Antibody Fv variants against a phage head-tail joining protein

The target is a phage head-tail joining protein from Roseobacteraceae, or possibly one domain of it: MGEALRHFPLENGLTDNSRDVIDLTAVLRVGNAEPSSVGGSTWNSRLAVDKAQAHVSHSAYPELEIKVGDKLRAVERPGEPWFEVLSINDRMQGRLIVELGEA

The starting design is an antibody Fv: VH: EVQLVQSGAEVKKPGSSVKVSCKASGYNFTDHRYSWVRQAPGQGLEWMGVINLKKDRTNYAQKFQGRVTITADESTSTAYMELSSLRSEDTAVYYCARHKPGRPSVFAYWGQGTLVTVSS VL: NFMLTQPHSVSESPGKTVTISCTRSSGSIFISYIQWYQQRPGSAPTTVIYEDDKRPSGVPDRFSGSIDSSSNSASLTISGLKTEDEADYYCQSYDSYKDIWVFGGGTKLTVL

A model of the two together, with the target as the first chain:
């Protein structure tokens, strides 16, 4: 069971027009990170970002060219949150496991 | 500046074929997707198929599968759409359209259209 | 496959606001972007909204697009209507799984 995600290709933090924005359906799991330390400063905003993992059938989306530093948007969730691609594991043929940080 | 210039109007008999051309100018022809979209008189827009030159792939709407062939000639920067076994219902204006780079959902530029009339 | 349903026609007076709907038959409207095209009689279509709510350069800001999850629809809104806005309007979406493009049936806008 999956949800709609939208992939935005980036290069050096900027839109990469050589690759396509692709809509895909994937399983997205947002981890229950332990609450980070209580901070009284702006520095702690990054510690509240949840980790997430997407499971993508790459064989179903041959136009998808996903790389580290790209972004995914969970368009069906409230607020349509953004996630940054932190790492990609392609050891399972035809399936990608994508590690994400909430951006 | 992007321009898509299509071949002129054609009158065809039922059972024959038509091949419409779409010459692209002012950009890198092989980096793009080109779609063909038709419009029968008084009717709406109907997507027929696409050629993705960057990936060397084609795909066709199920309705036209087996009758439509989309090709391209890189040396002349020209896309083609050939429709076979013509019927009177194929009378329409045929448009080529180029997709927005990196944004496949978007038809960014349109040719002027080519009227194909199928009559006995 | 999904369909996009539009009203056949809408009309409104100059200076007023009109909204044209585009309803997706299956799956969430959020699954893929919605484009809007304007077609004047005898002319090729031109893009007035892409990717739900973006305007190409040269399209006036009185054209706007929106998505409504509760009705599973997209809308094109044209404010400050001018007689030059009289045209046919089509919504369109892309199915990335099947690699196909789908148009709505079209809406004739009359400005009276």

The site is made mostly of target loops, around Ser18 to Val21 and Tyr61 to Glu65, with Arg6 and Asp23 contributed by strands and Ala60 by a helix. Binder residues are marked HC for the heavy chain or LC for the light chain, and numbering runs sequentially along each chain. All structures and binding effects described here come from computation, and none from measurement.

In the starting design, HC Arg33, HC Lys55 and HC Arg57 form salt bridges with an acidic patch of the target comprising Asp20, Glu63 and Glu65. CDR-H3 lies against target Asp20 and Val21, while the light chain meets target Arg6, Asp23, Ala60 and Tyr61. Each trial makes a mutation in the incumbent, the best design so far, and is judged against it.

LC Ser96Pro, in CDR-L3, comes out far behind the starting design in the prediction. The serine rests against target Asp23 and hydrogen bonds to its backbone, whereas the proline variant cannot be placed reliably on the target. Proline has no hydroxyl and restricts the backbone, so the cost may come from the lost bond, an altered loop shape or both. The serine stays.

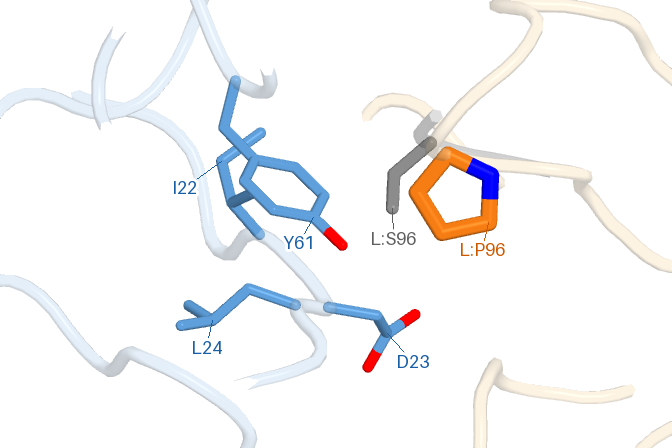
LC Ser96Pro is overlaid on the earlier design's pose near target Ile22, Asp23, Leu24 and Tyr61, with the old side chain in gray, the new one in orange and target residues in blue. Throughout, dashed lines are the polar contacts of just the one model drawn; the discussion ignores those that don't recur across predictions.

With HC Lys54Gly, in CDR-H2, predicted affinity is much lower. The lysine donates a hydrogen bond to the backbone of target Ser18, and with glycine the modelled complex becomes uncertain. Removing the side chain takes away that donor and may also loosen the loop that carries HC Asn52 and HC Lys55 to the acidic patch. The mutation is dropped.

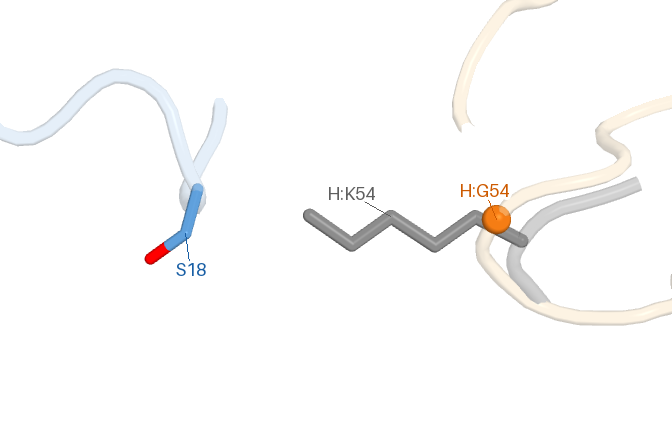
HC Lys54Gly is shown with target Ser18.

LC Ser32Asp, in CDR-L1, greatly reduces predicted binding. The serine only grazes target Arg6 and Asp23, and the variant has no dependable docked arrangement from which to read new contacts. A carboxylate could in principle pair with the arginine, but it also brings extra bulk and a like charge close to target Asp23, which may outweigh any attraction. The starting design remains the incumbent.

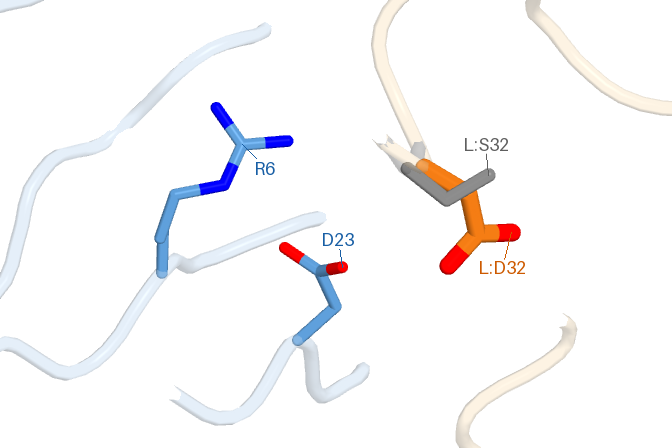
LC Ser32Asp is overlaid on the earlier design's pose beside target Arg6 and Asp23.

LC Ser32Gln also comes out behind in the prediction, though by less. The serine's faint contact with target Arg6 and Asp23 again gives way to a complex whose geometry is in doubt. Because glutamine is neutral, repulsion cannot account for both results, and limited room for a larger side chain is a plausible common cause. Serine is retained.

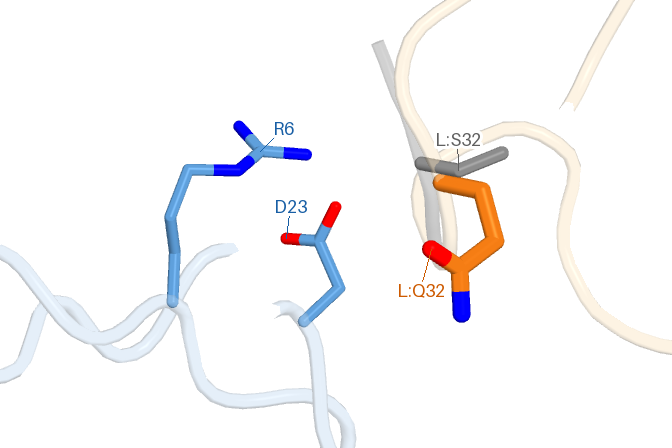
LC Ser32Gln is shown with target Arg6 and Asp23.

For LC Tyr33Phe, at the next position in CDR-L1, predicted affinity is higher. Both rings lie against target Arg6, as aromatic side chains often do with arginine, and the only chemical difference is the hydroxyl. The contacts do not explain the gain, although a hydroxyl that sheds water without finding a good partner could be a liability. The LC Phe33 design becomes the incumbent.

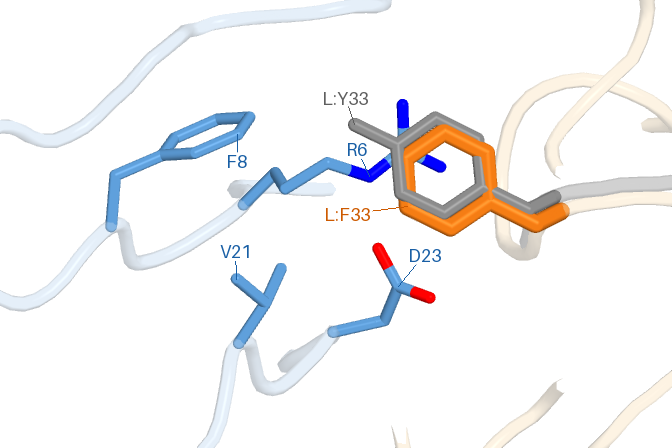
LC Tyr33Phe is shown among target Arg6, Phe8, Val21 and Asp23.

LC Tyr97Asn, in CDR-L3, leaves predicted binding about unchanged. The tyrosine sits against target Ala60 and Tyr61, while the asparagine instead hydrogen bonds to the backbone of Ala60. Elsewhere, LC Ser28 gains a hydrogen bond to target Glu76, and LC Phe30 settles against that same glutamate. The new contacts appear to offset the loss of the ring without adding to the total, so the incumbent keeps its tyrosine.

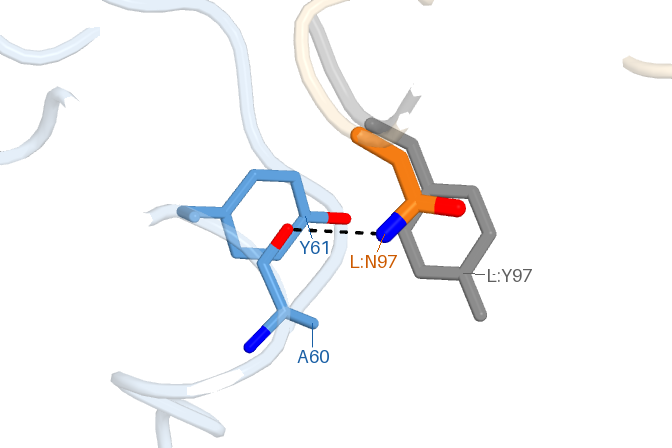
LC Tyr97Asn is shown beside target Ala60 and Tyr61.

Predicted affinity is lower with HC Lys54Thr. The lysine's hydrogen bond to the backbone of target Ser18 disappears, and threonine makes no consistent contact with the target. Threonine can donate a hydrogen bond but is probably too short to do so here. Taken with the glycine result, this suggests that the position depends on lysine's reach, and perhaps on its positive charge near an acidic surface. Lysine stays.

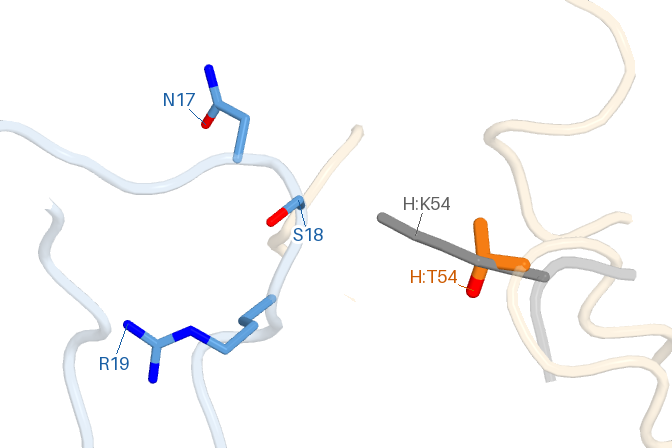
HC Lys54Thr is shown with target Asn17, Ser18 and Arg19.

LC Ser96Gly falls far behind the incumbent in the prediction. The serine still bonds to the backbone of target Asp23 in the incumbent, but the glycine variant finds no well-defined position on the target. Glycine cannot be too bulky, so the likely causes are the missing hydroxyl and greater freedom in the loop. The mutation is not kept.

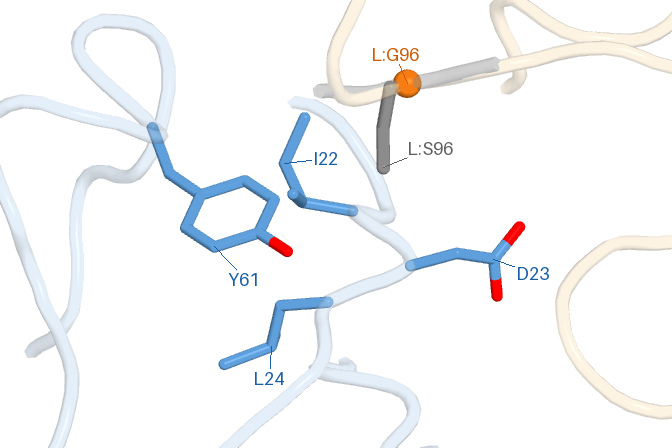
LC Ser96Gly is shown near target Ile22, Asp23, Leu24 and Tyr61.

With LC Ser96Tyr, predicted binding is sharply reduced. The resulting model is too uncertain to show what, if anything, replaces the bond to the backbone of target Asp23. Tyrosine has a hydroxyl, but carries it at the far end of a large ring, where it is unlikely to stand in for that of serine. The incumbent is unchanged.

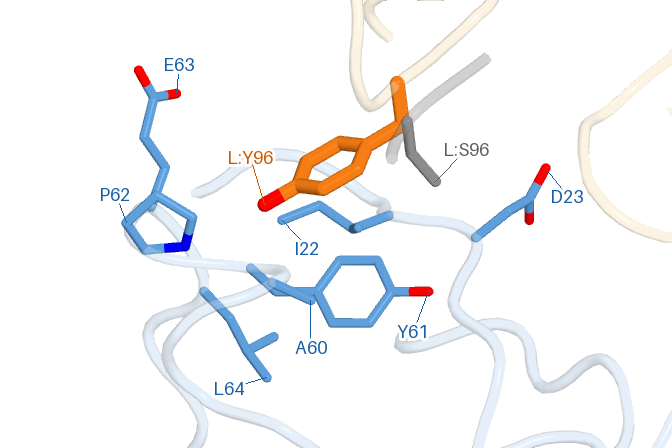
LC Ser96Tyr is shown with target Ile22, Asp23 and the stretch from Ala60 to Leu64.

LC Ser96Lys gives a much lower predicted affinity. Lysine might look like a natural partner for target Asp23, yet the serine's bond is to that residue's backbone, and no trustworthy binding geometry emerges with lysine. A backbone partner offers little freedom of distance or angle, which probably favors a short, accurately placed side chain over a long, charged one. Serine is kept again.

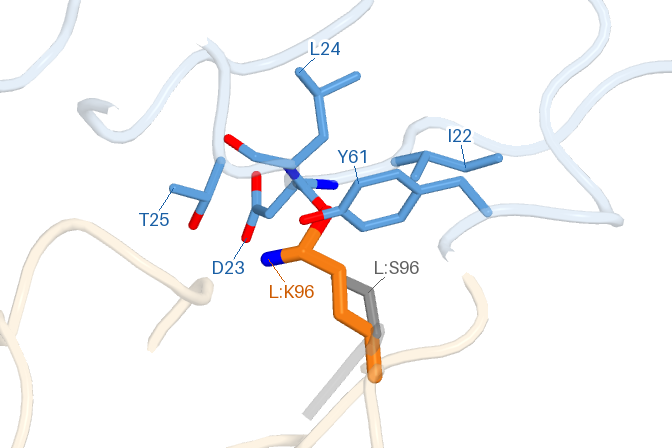
LC Ser96Lys is shown with target Ile22 to Thr25 and Tyr61.

LC Phe30Val, in CDR-L1, comes out far ahead in the prediction. In the incumbent, the phenylalanine only brushes target Arg6 and Val75, and the valine makes similarly light contact with those residues and with Glu76. The clearer change is next door, where LC Ile31 now presses against target Ala4 and Glu76. The smaller, branched side chain may let the loop seat more closely, so that much of the benefit arrives through its neighbor. LC Val30 joins LC Phe33 in the new incumbent.

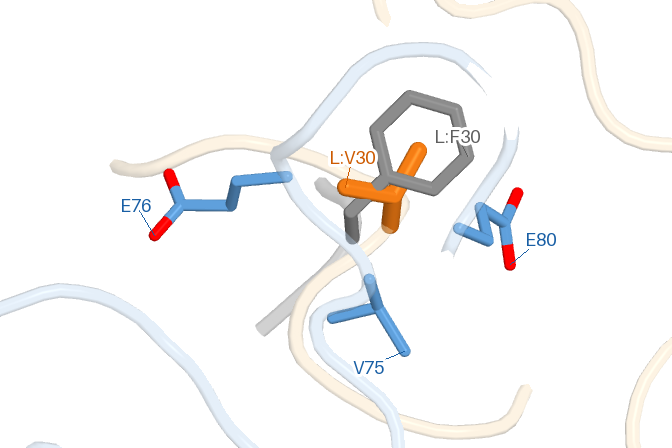
LC Phe30Val is shown near target Val75, Glu76 and Glu80.

For LC Ser32Arg, predicted affinity is far lower. Like the serine, the arginine makes only glancing contact with target Arg6 and Asp23, and it gains no salt bridge to the aspartate. These contacts alone do not account for the loss, but added bulk and a positive charge beside target Arg6 could. All the replacements tried here are larger than serine and the charged ones fare worst, as might be expected in a tight space next to charges of both signs. Serine stays.

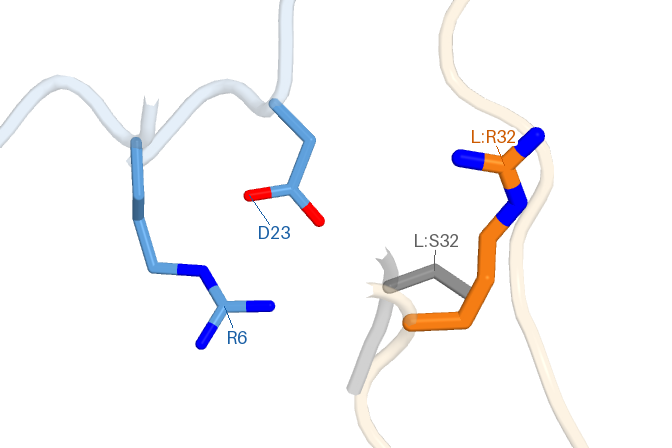
LC Ser32Arg is shown beside target Arg6 and Asp23.

LC Phe33Met strongly reduces predicted binding. Methionine still lies against target Arg6, and the backbone of LC Val30 gains a hydrogen bond to that arginine, but LC Tyr97 loses its packing against target Ala60. A flexible chain seems a poor substitute for a flat ring, both in facing the arginine and in holding the light chain in position. Phenylalanine is retained.

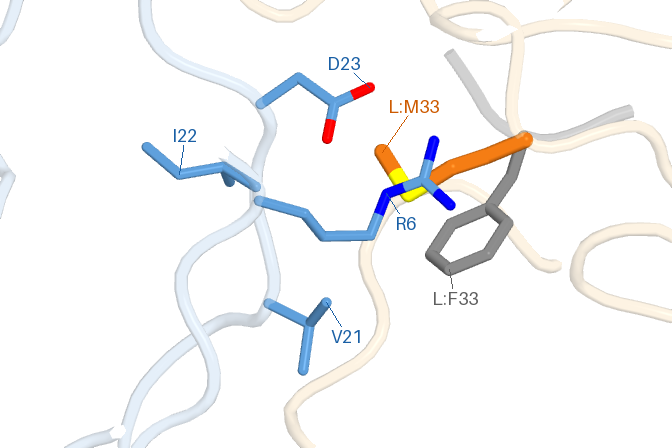
LC Phe33Met is shown among target Arg6, Val21, Ile22 and Asp23.

With LC Asp99Ile, in CDR-L3, predicted binding is improved. The aspartate has no persistent contact with the target, and the isoleucine just reaches target Glu63. So faint a contact is unlikely to be the whole explanation. More plausibly, removing a negative charge near the acidic patch relieves repulsion, which can act without direct contact. LC Ile99 is carried forward into the incumbent.

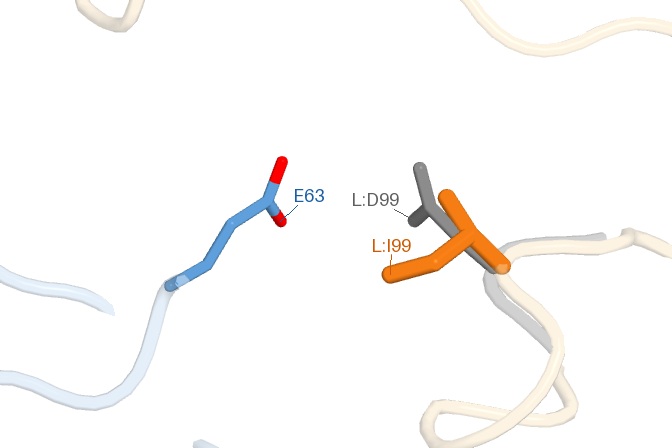
LC Asp99Ile is shown with target Glu63.

HC Pro101Ser, in CDR-H3, comes out about level in the prediction. The proline skims target Asn17, whereas the serine hydrogen bonds to its backbone, and HC Lys55 gains packing against target Glu63. The new bond may do little more than repay the cost of displacing water and giving up proline's rigidity. The incumbent keeps proline.

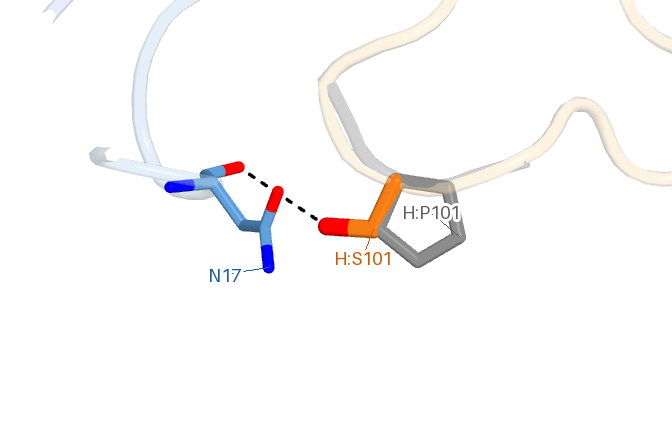
HC Pro101Ser is shown beside target Asn17.

The best design overall is LC Phe30Val + LC Tyr33Phe + LC Asp99Ile, which has a confidently modelled interface and a much higher predicted affinity than the starting design: VH: EVQLVQSGAEVKKPGSSVKVSCKASGYNFTDHRYSWVRQAPGQGLEWMGVINLKKDRTNYAQKFQGRVTITADESTSTAYMELSSLRSEDTAVYYCARHKPGRPSVFAYWGQGTLVTVSS VL: NFMLTQPHSVSESPGKTVTISCTRSSGSIVISFIQWYQQRPGSAPTTVIYEDDKRPSGVPDRFSGSIDSSSNSASLTISGLKTEDEADYYCQSYDSYKIIWVFGGGTKLTVL

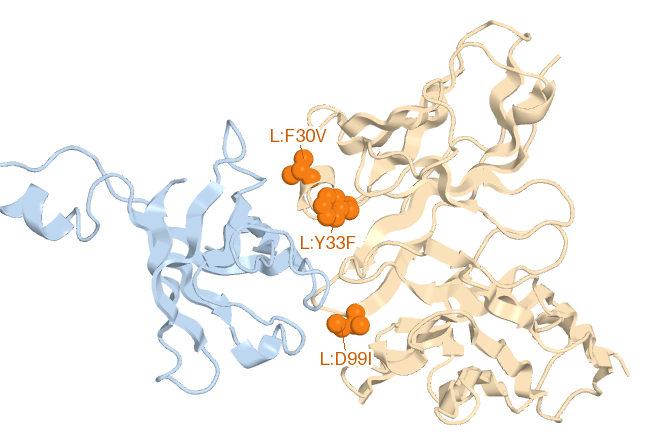
The whole final complex is shown with the target in pale blue, the binder in pale orange and the side chains that differ from the start as orange spheres.

Against this target, the predictions favor a basic heavy-chain surface facing the acidic loops. HC Arg33 forms salt bridges with target Asp20 and Glu63, and HC Lys55 with target Glu65, while HC Asn52 hydrogen bonds to target Glu63 and HC Arg57 lies along target Pro62 and Glu63. In CDR-H3, HC Gly102 bonds backbone to backbone with target Val21, flanked by HC Arg103 against that valine and HC Pro104 against target Asp20. These positions are not varied in the trials, so their importance is inferred from the modelled structure. The trials do support lysine at HC 54 and serine at LC 96, a long donor and a short one that reach the target backbone at Ser18 and Asp23 respectively.

Elsewhere on the light chain, the predictions favor phenylalanine at LC 33 against target Arg6, a small neutral serine at LC 32, and a compact valine at LC 30, which in the final model rests on target Val75 and Glu76 while LC Ile31 meets target Ala4 and Glu76. At LC 99, near target Glu63, they prefer uncharged isoleucine to aspartate. Asparagine at LC 97 and serine at HC 101 are tolerated without clear benefit. The changes they disfavor are shortening HC Lys54, replacing LC Ser96, adding bulk or charge at LC 32, and trading the ring at LC 33 for a flexible chain.